The target is beta-expansin from Solanum tuberosum.

Target sequence: MAKFGQADQLRNLGRIDIYYKRVSCDHKQNIMFKVERGSNPHFLAIAIEAQNGDGDLSLVEIKHTNSNEWLHMQQMFGATWSINIYPDTQIPPFSIRLTSQNKHQVQADNVIPINWQAREIYYSNVNFSP

Starting antibody Fv, numbered sequentially along each chain: VH: EVQLVESGGGVVQPGGSLRLSCVASGFTVSKRSMNWVRQAPGKGLEWVAFVQGVLNRKYYAESVRGRFTISRDDSKNTVFLQMDSLRPEDTAIYYCAKELVYDPDNPNLNGLDHWGQGTLVTVSS VL: QSALTQPASVSGSPGQSITISCTGTTSDGGRYDNFSWYQQHPGKAPKAIIFDVKLASSGISNRFSGSKFGNTASLTISGLQAEDEADYYCAAYGDGGALLFGGGTKVTVL

All structures and binding effects here, however plausible, are computed predictions rather than measurements.

## Heavy Gly53Asp

What heavy Gly53Asp does, basically, is sharply reduce predicted binding. In the starting design, the backbone of this CDR-H2 glycine hydrogen-bonds to target Asp88. The mutant cannot be placed reliably on the target. Aspartate likely brings both bulk and a repelling negative charge up against Asp88. The starting design remains the running best.

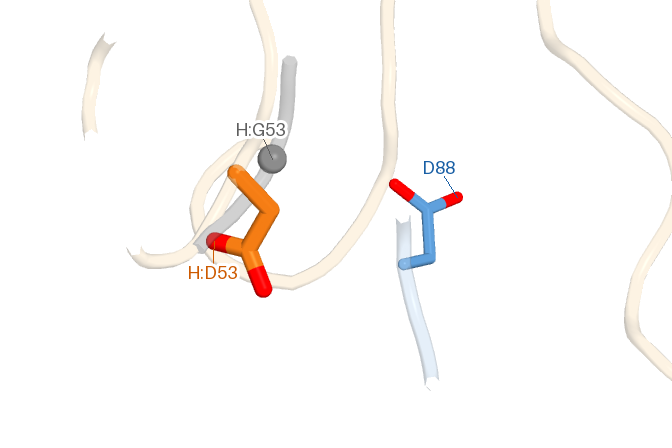
Heavy Gly53Asp with target Asp88, showing the old side chain in gray, the new one in orange and target residues in blue. Here and below, any dashes link polar atoms that lie close in one sampled model; the text follows the consensus of the predictions, so the two can differ.

## Heavy Pro107Gly

The heavy Pro107Gly variant shows reduced predicted binding. Pro107, in CDR-H3, hydrogen-bonds through its backbone to target Tyr86. Glycine keeps no consistent contact, and the binder shifts on the target. Proline's ring may hold the loop in a shape that flexible glycine cannot maintain. Proline stays.

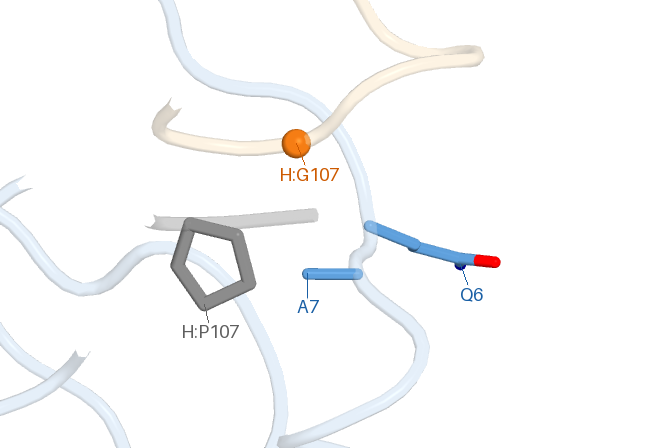
Heavy Pro107Gly, with the old binder overlaid on the new pose and target Gln6 and Ala7 drawn.

## Light Asp95Glu

Light Asp95Glu probably improves binding, according to the prediction. In CDR-L3, aspartate only grazes target Arg37 and Gly38, whereas glutamate forms salt bridges with Arg37 and Arg119. The extra methylene seems to give the side chain useful reach. Elsewhere, heavy Leu100 settles against target Tyr86, while heavy Asn108 loses its backbone hydrogen bond to that residue. This mutant becomes the running best.

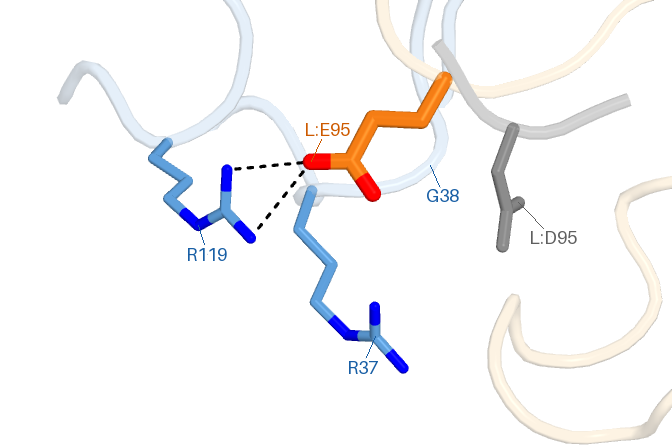
Light Asp95Glu with target Arg37, Gly38 and Arg119.

## Heavy Asn110Gln

If heavy Asn110Gln is engineered into the running best, the target is expected to find it a tighter partner. Asparagine at this CDR-H3 position just brushes target Asn84. Glutamine hydrogen-bonds to the backbone of target His42 and Ile85 and rests against Asn84 and Tyr86. The same amide on a longer arm apparently reaches backbone groups that were too far away. Although heavy Leu100 loses its packing with Tyr86, the change joins light Glu95 in the running best.

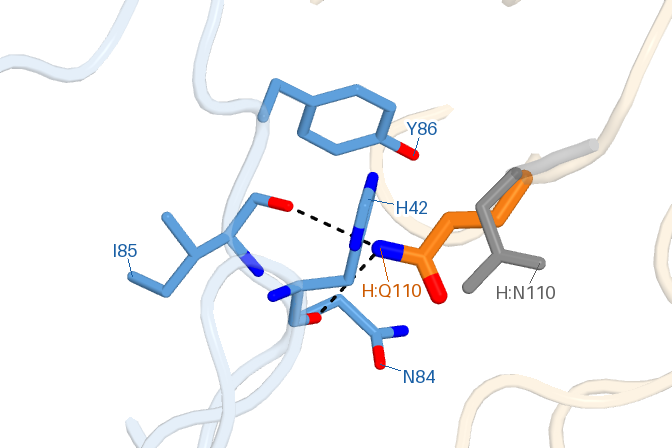
Heavy Asn110Gln with target His42, Asn84, Ile85 and Tyr86.

## Heavy Arg57Trp

What heavy Arg57Trp does, basically, is leave predicted binding about as it was. The CDR-H2 arginine hydrogen-bonds to the backbone of target Ile114, while tryptophan lies against Asn115 instead. Heavy Gly53 also loses its backbone bond to target Asp88. The lost bonds seem to carry little weight, and the large ring brings no net gain. Arginine is kept.

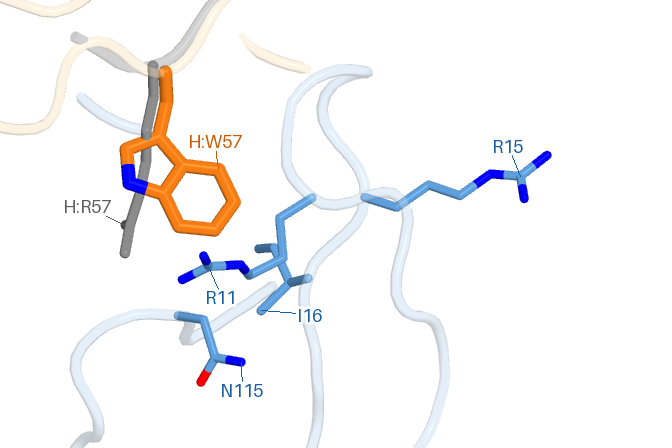
Heavy Arg57Trp, with the old binder overlaid on the new pose and target Arg11, Arg15, Ile16 and Asn115 drawn.

## Light Gly97Ile

The light Gly97Ile variant shows weaker modelled binding. Glycine in CDR-L3 skims target Asn40, Pro41 and His42, and isoleucine packs against Pro41. New hydrogen bonds also appear, from heavy Gln52 to the backbone of target Pro87 and from the light Gly96 backbone to target Asn40. These gains do not explain the decline; perhaps a branched side chain strains the glycine-rich turn. The change is dropped.

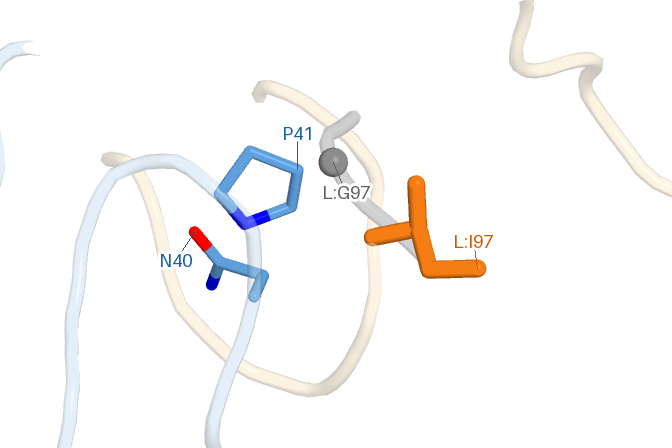
Light Gly97Ile with target Asn40 and Pro41.

## Heavy Leu109Val

Heavy Leu109Val probably makes no real difference to predicted binding. Both residues hydrogen-bond to target Tyr86 through the CDR-H3 backbone, and in the mutant heavy Asn106 does so too. A smaller hydrophobic side chain appears to support this main-chain contact equally well. Leucine remains.

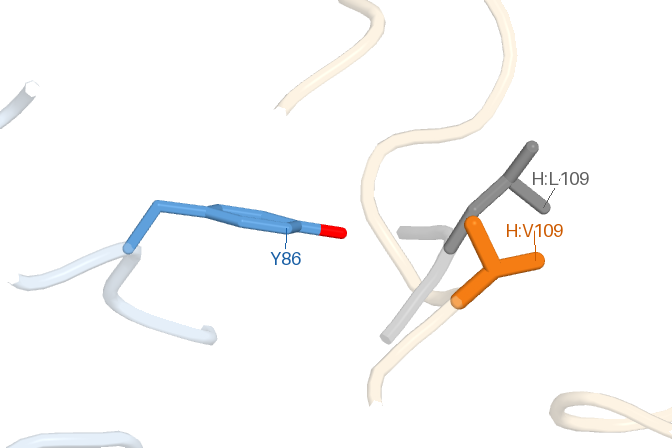
Heavy Leu109Val with target Tyr86.

## Light Glu95Ile

If light Glu95Ile is engineered into the running best, the target is predicted to find it an essentially unchanged partner. In the current model, Glu95 no longer shows its salt bridges and only grazes target Arg37 and Asn40. Isoleucine is similarly distant from Arg37 and Gly38. Since an uncharged residue does as well, the earlier gain over aspartate may owe little to salt bridges. Glutamate is retained.

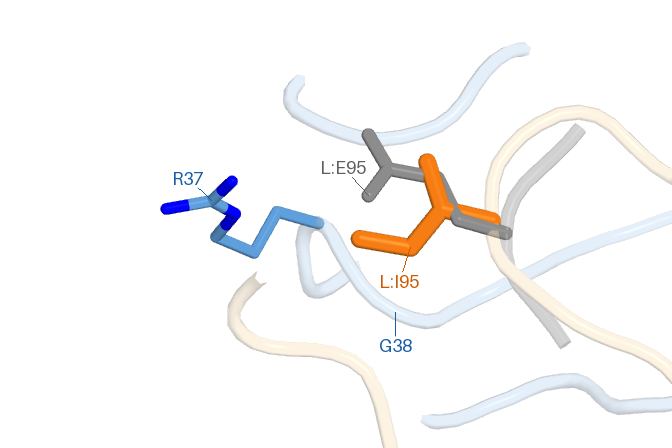
Light Glu95Ile with target Arg37 and Gly38.

## Heavy Tyr102Val

What heavy Tyr102Val does, basically, is reduce predicted binding. The CDR-H3 tyrosine lies against target Tyr86, and valine touches both Tyr86 and Thr89. Heavy Asn108 regains its backbone bond to Tyr86, while light Glu95 packs against target Arg37 and pairs with Arg119. The added contacts do not account for the loss, but a broad aromatic ring may cover Tyr86 better than valine can. Tyrosine stays.

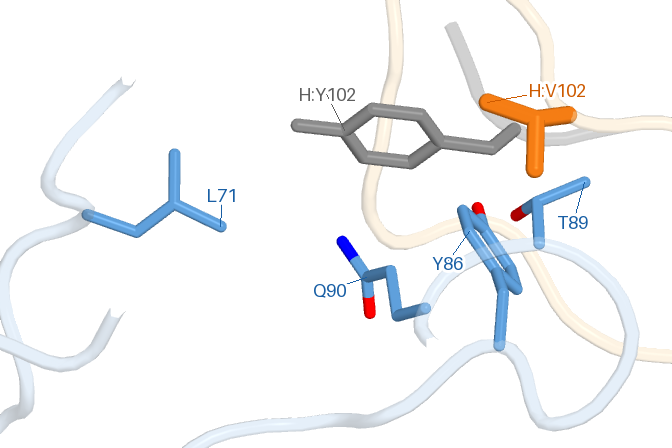
Heavy Tyr102Val with target Leu71, Tyr86, Thr89 and Gln90.

## Heavy Leu100Lys

The heavy Leu100Lys variant shows improved predicted binding. Leucine and lysine at this CDR-H3 position both make only glancing contact with target Tyr86, and heavy Gly53 loses its backbone bond to target Asp88. The contacts leave the gain unexplained. A positive charge might suit a site containing Asp88, though no salt bridge appears. The change is carried into the running best.

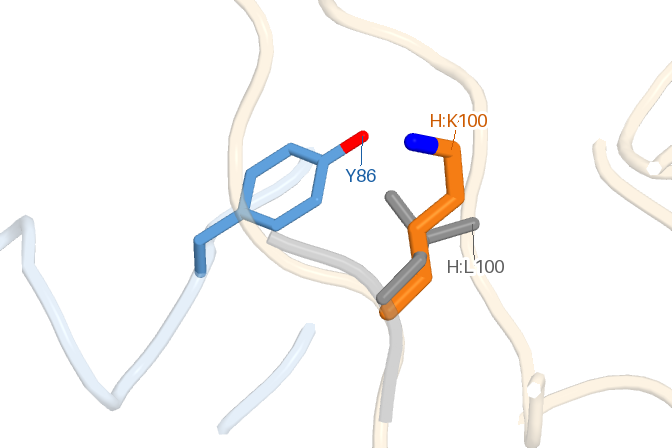
Heavy Leu100Lys with target Tyr86.

## Light Ser57Pro

Light Ser57Pro probably makes little difference to modelled binding. Neither residue at this CDR-L2 position contacts the target consistently, which may be why the swap is tolerated. Elsewhere, heavy Gly53 recovers its bond to target Asp88, heavy Leu55 loses contact with target Ile91, and light Asn34 loses its hydrogen bond to target Asn84. The running best is unchanged.

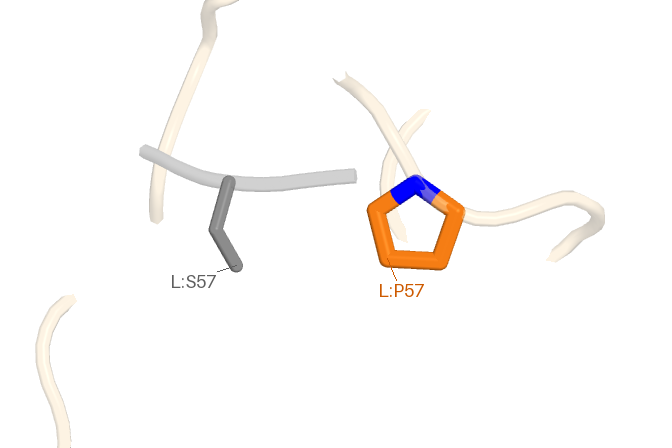
Light Ser57Pro, with the old binder overlaid on the new pose and no target residue near enough to draw.

## Heavy Val101Pro

If heavy Val101Pro is engineered into the running best, the target is expected to find it much the same partner. Valine in CDR-H3 brushes target Tyr86, and proline brushes Tyr86 and Asp88. Heavy Ser33 loses its backbone and side-chain hydrogen bonds to Asp88 at no evident net cost. The loop seems to tolerate proline here, but valine is kept.

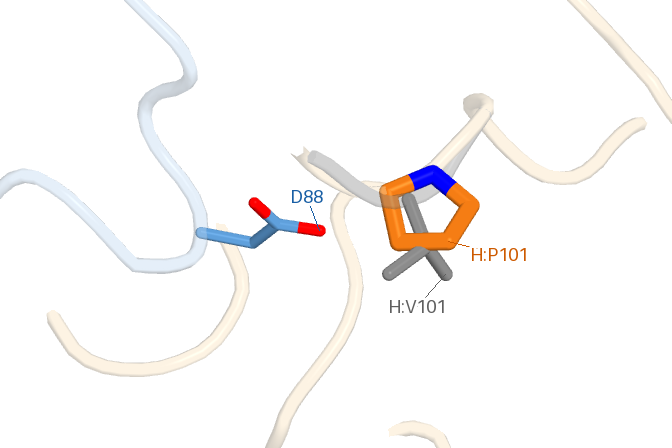
Heavy Val101Pro with target Asp88.

## Heavy Leu109Glu

What heavy Leu109Glu does, basically, is weaken predicted binding. The backbone hydrogen bond to target Tyr86 survives, but light Asn34 loses its bond to target Asn84. Since valine is tolerated here and glutamate is not, the position likely prefers a nonpolar side chain, perhaps because a charge is costly to shield from water. Leucine stays.

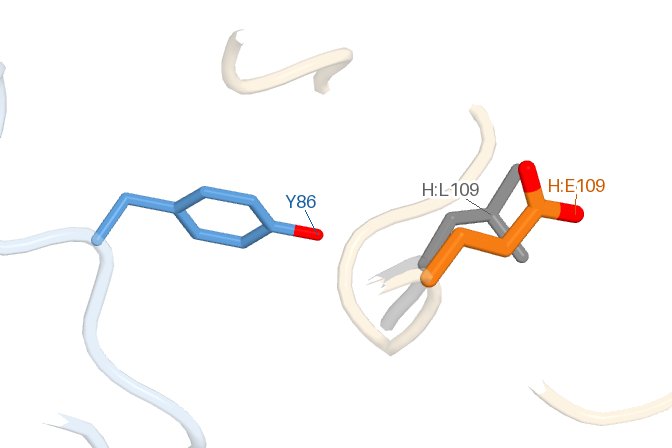
Heavy Leu109Glu with target Tyr86.

## Light Asn34His

The light Asn34His variant shows reduced computed binding. Both residues at this CDR-L1 position hydrogen-bond to target Asn84, so the contacts offer no clear explanation. The bulkier imidazole may fit less comfortably than a compact amide. Asparagine remains.

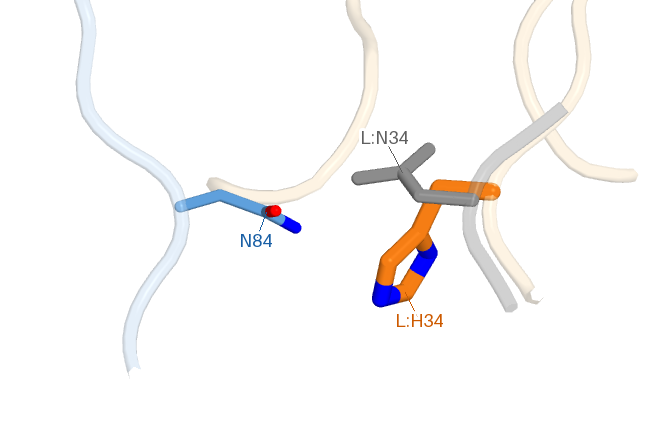
Light Asn34His with target Asn84.

## Heavy Arg57Asn

Heavy Arg57Asn probably leaves binding about the same, the prediction suggests. Arginine bonds to the backbone of target Ile114 and rests against Asn115, while the shorter asparagine makes no lasting contact. Together with the tryptophan mutant, this suggests that the position contributes little. The running best keeps arginine.

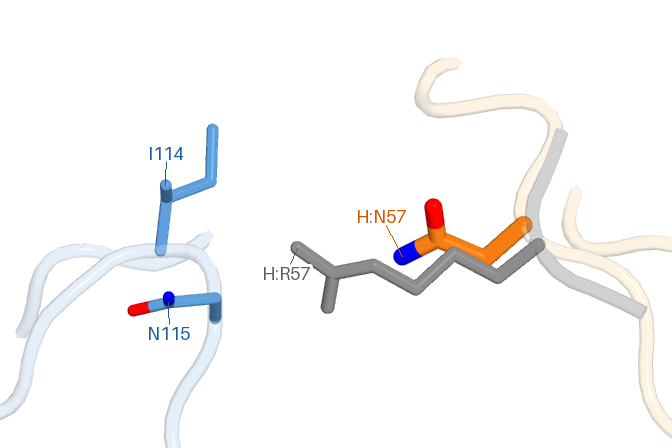
Heavy Arg57Asn with target Ile114 and Asn115.

## Light Tyr93Leu

If light Tyr93Leu is engineered into the running best, the target is predicted to find it a far looser partner. Leucine still packs against target His42, as the CDR-L3 tyrosine does, but heavy Gln110 loses its bond to the His42 backbone and its packing against target Asn84. Heavy Gly53 regains its bond to target Asp88 and heavy Tyr102 touches target Thr89, without making up the loss. The aromatic ring may both fit His42 and help position Gln110. The change is discarded.

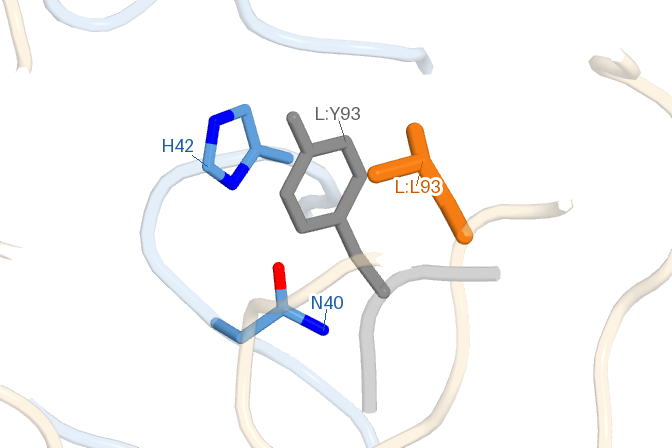
Light Tyr93Leu with target Asn40 and His42.

## What the predictions favor

The best design overall carries light Asp95Glu, heavy Asn110Gln and heavy Leu100Lys. Its predicted binding is far better than that of the starting design, with moderate confidence in the modelled interface.

Final sequence: VH: EVQLVESGGGVVQPGGSLRLSCVASGFTVSKRSMNWVRQAPGKGLEWVAFVQGVLNRKYYAESVRGRFTISRDDSKNTVFLQMDSLRPEDTAIYYCAKEKVYDPDNPNLQGLDHWGQGTLVTVSS VL: QSALTQPASVSGSPGQSITISCTGTTSDGGRYDNFSWYQQHPGKAPKAIIFDVKLASSGISNRFSGSKFGNTASLTISGLQAEDEADYYCAAYGEGGALLFGGGTKVTVL

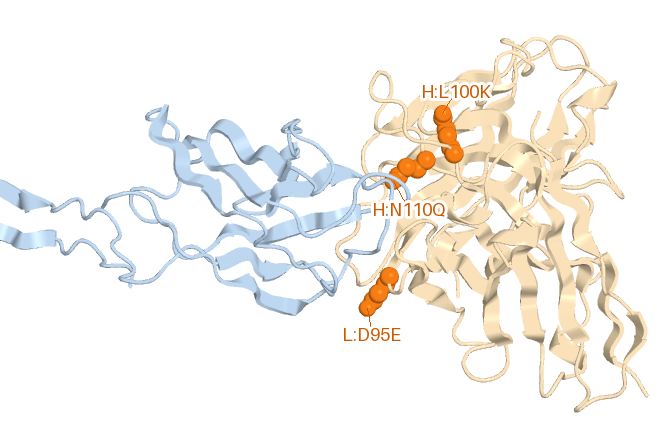
The whole final complex, with the target in pale blue, the binder in pale orange and side chains that differ from the start as orange spheres.

The predictions favor a binder centered on target Asn40 to His42 and Asn84 to Asp88. They prefer aromatic rings at light 93 against His42 and at heavy 102 against Tyr86, glutamine at heavy 110 to reach the target backbone, and asparagine at light 34 beside Asn84. The CDR-H3 backbone contacts with Tyr86 fare best with proline at heavy 107 and a nonpolar residue at heavy 109. Heavy Phe50, Tyr59, Val54 and Leu55 add packing around target Pro41 and Ile91, though no mutant tests them.

Lysine is favored over leucine at heavy 100 for unclear reasons, and glutamate over aspartate at light 95, where isoleucine serves about as well. Heavy 57, heavy 101 and light 57 tolerate the changes tried. The predictions argue against acidic residues at heavy 53 and 109, added bulk at light 34 and 97, and glycine at heavy 107, as well as against trading either key tyrosine for a smaller aliphatic side chain.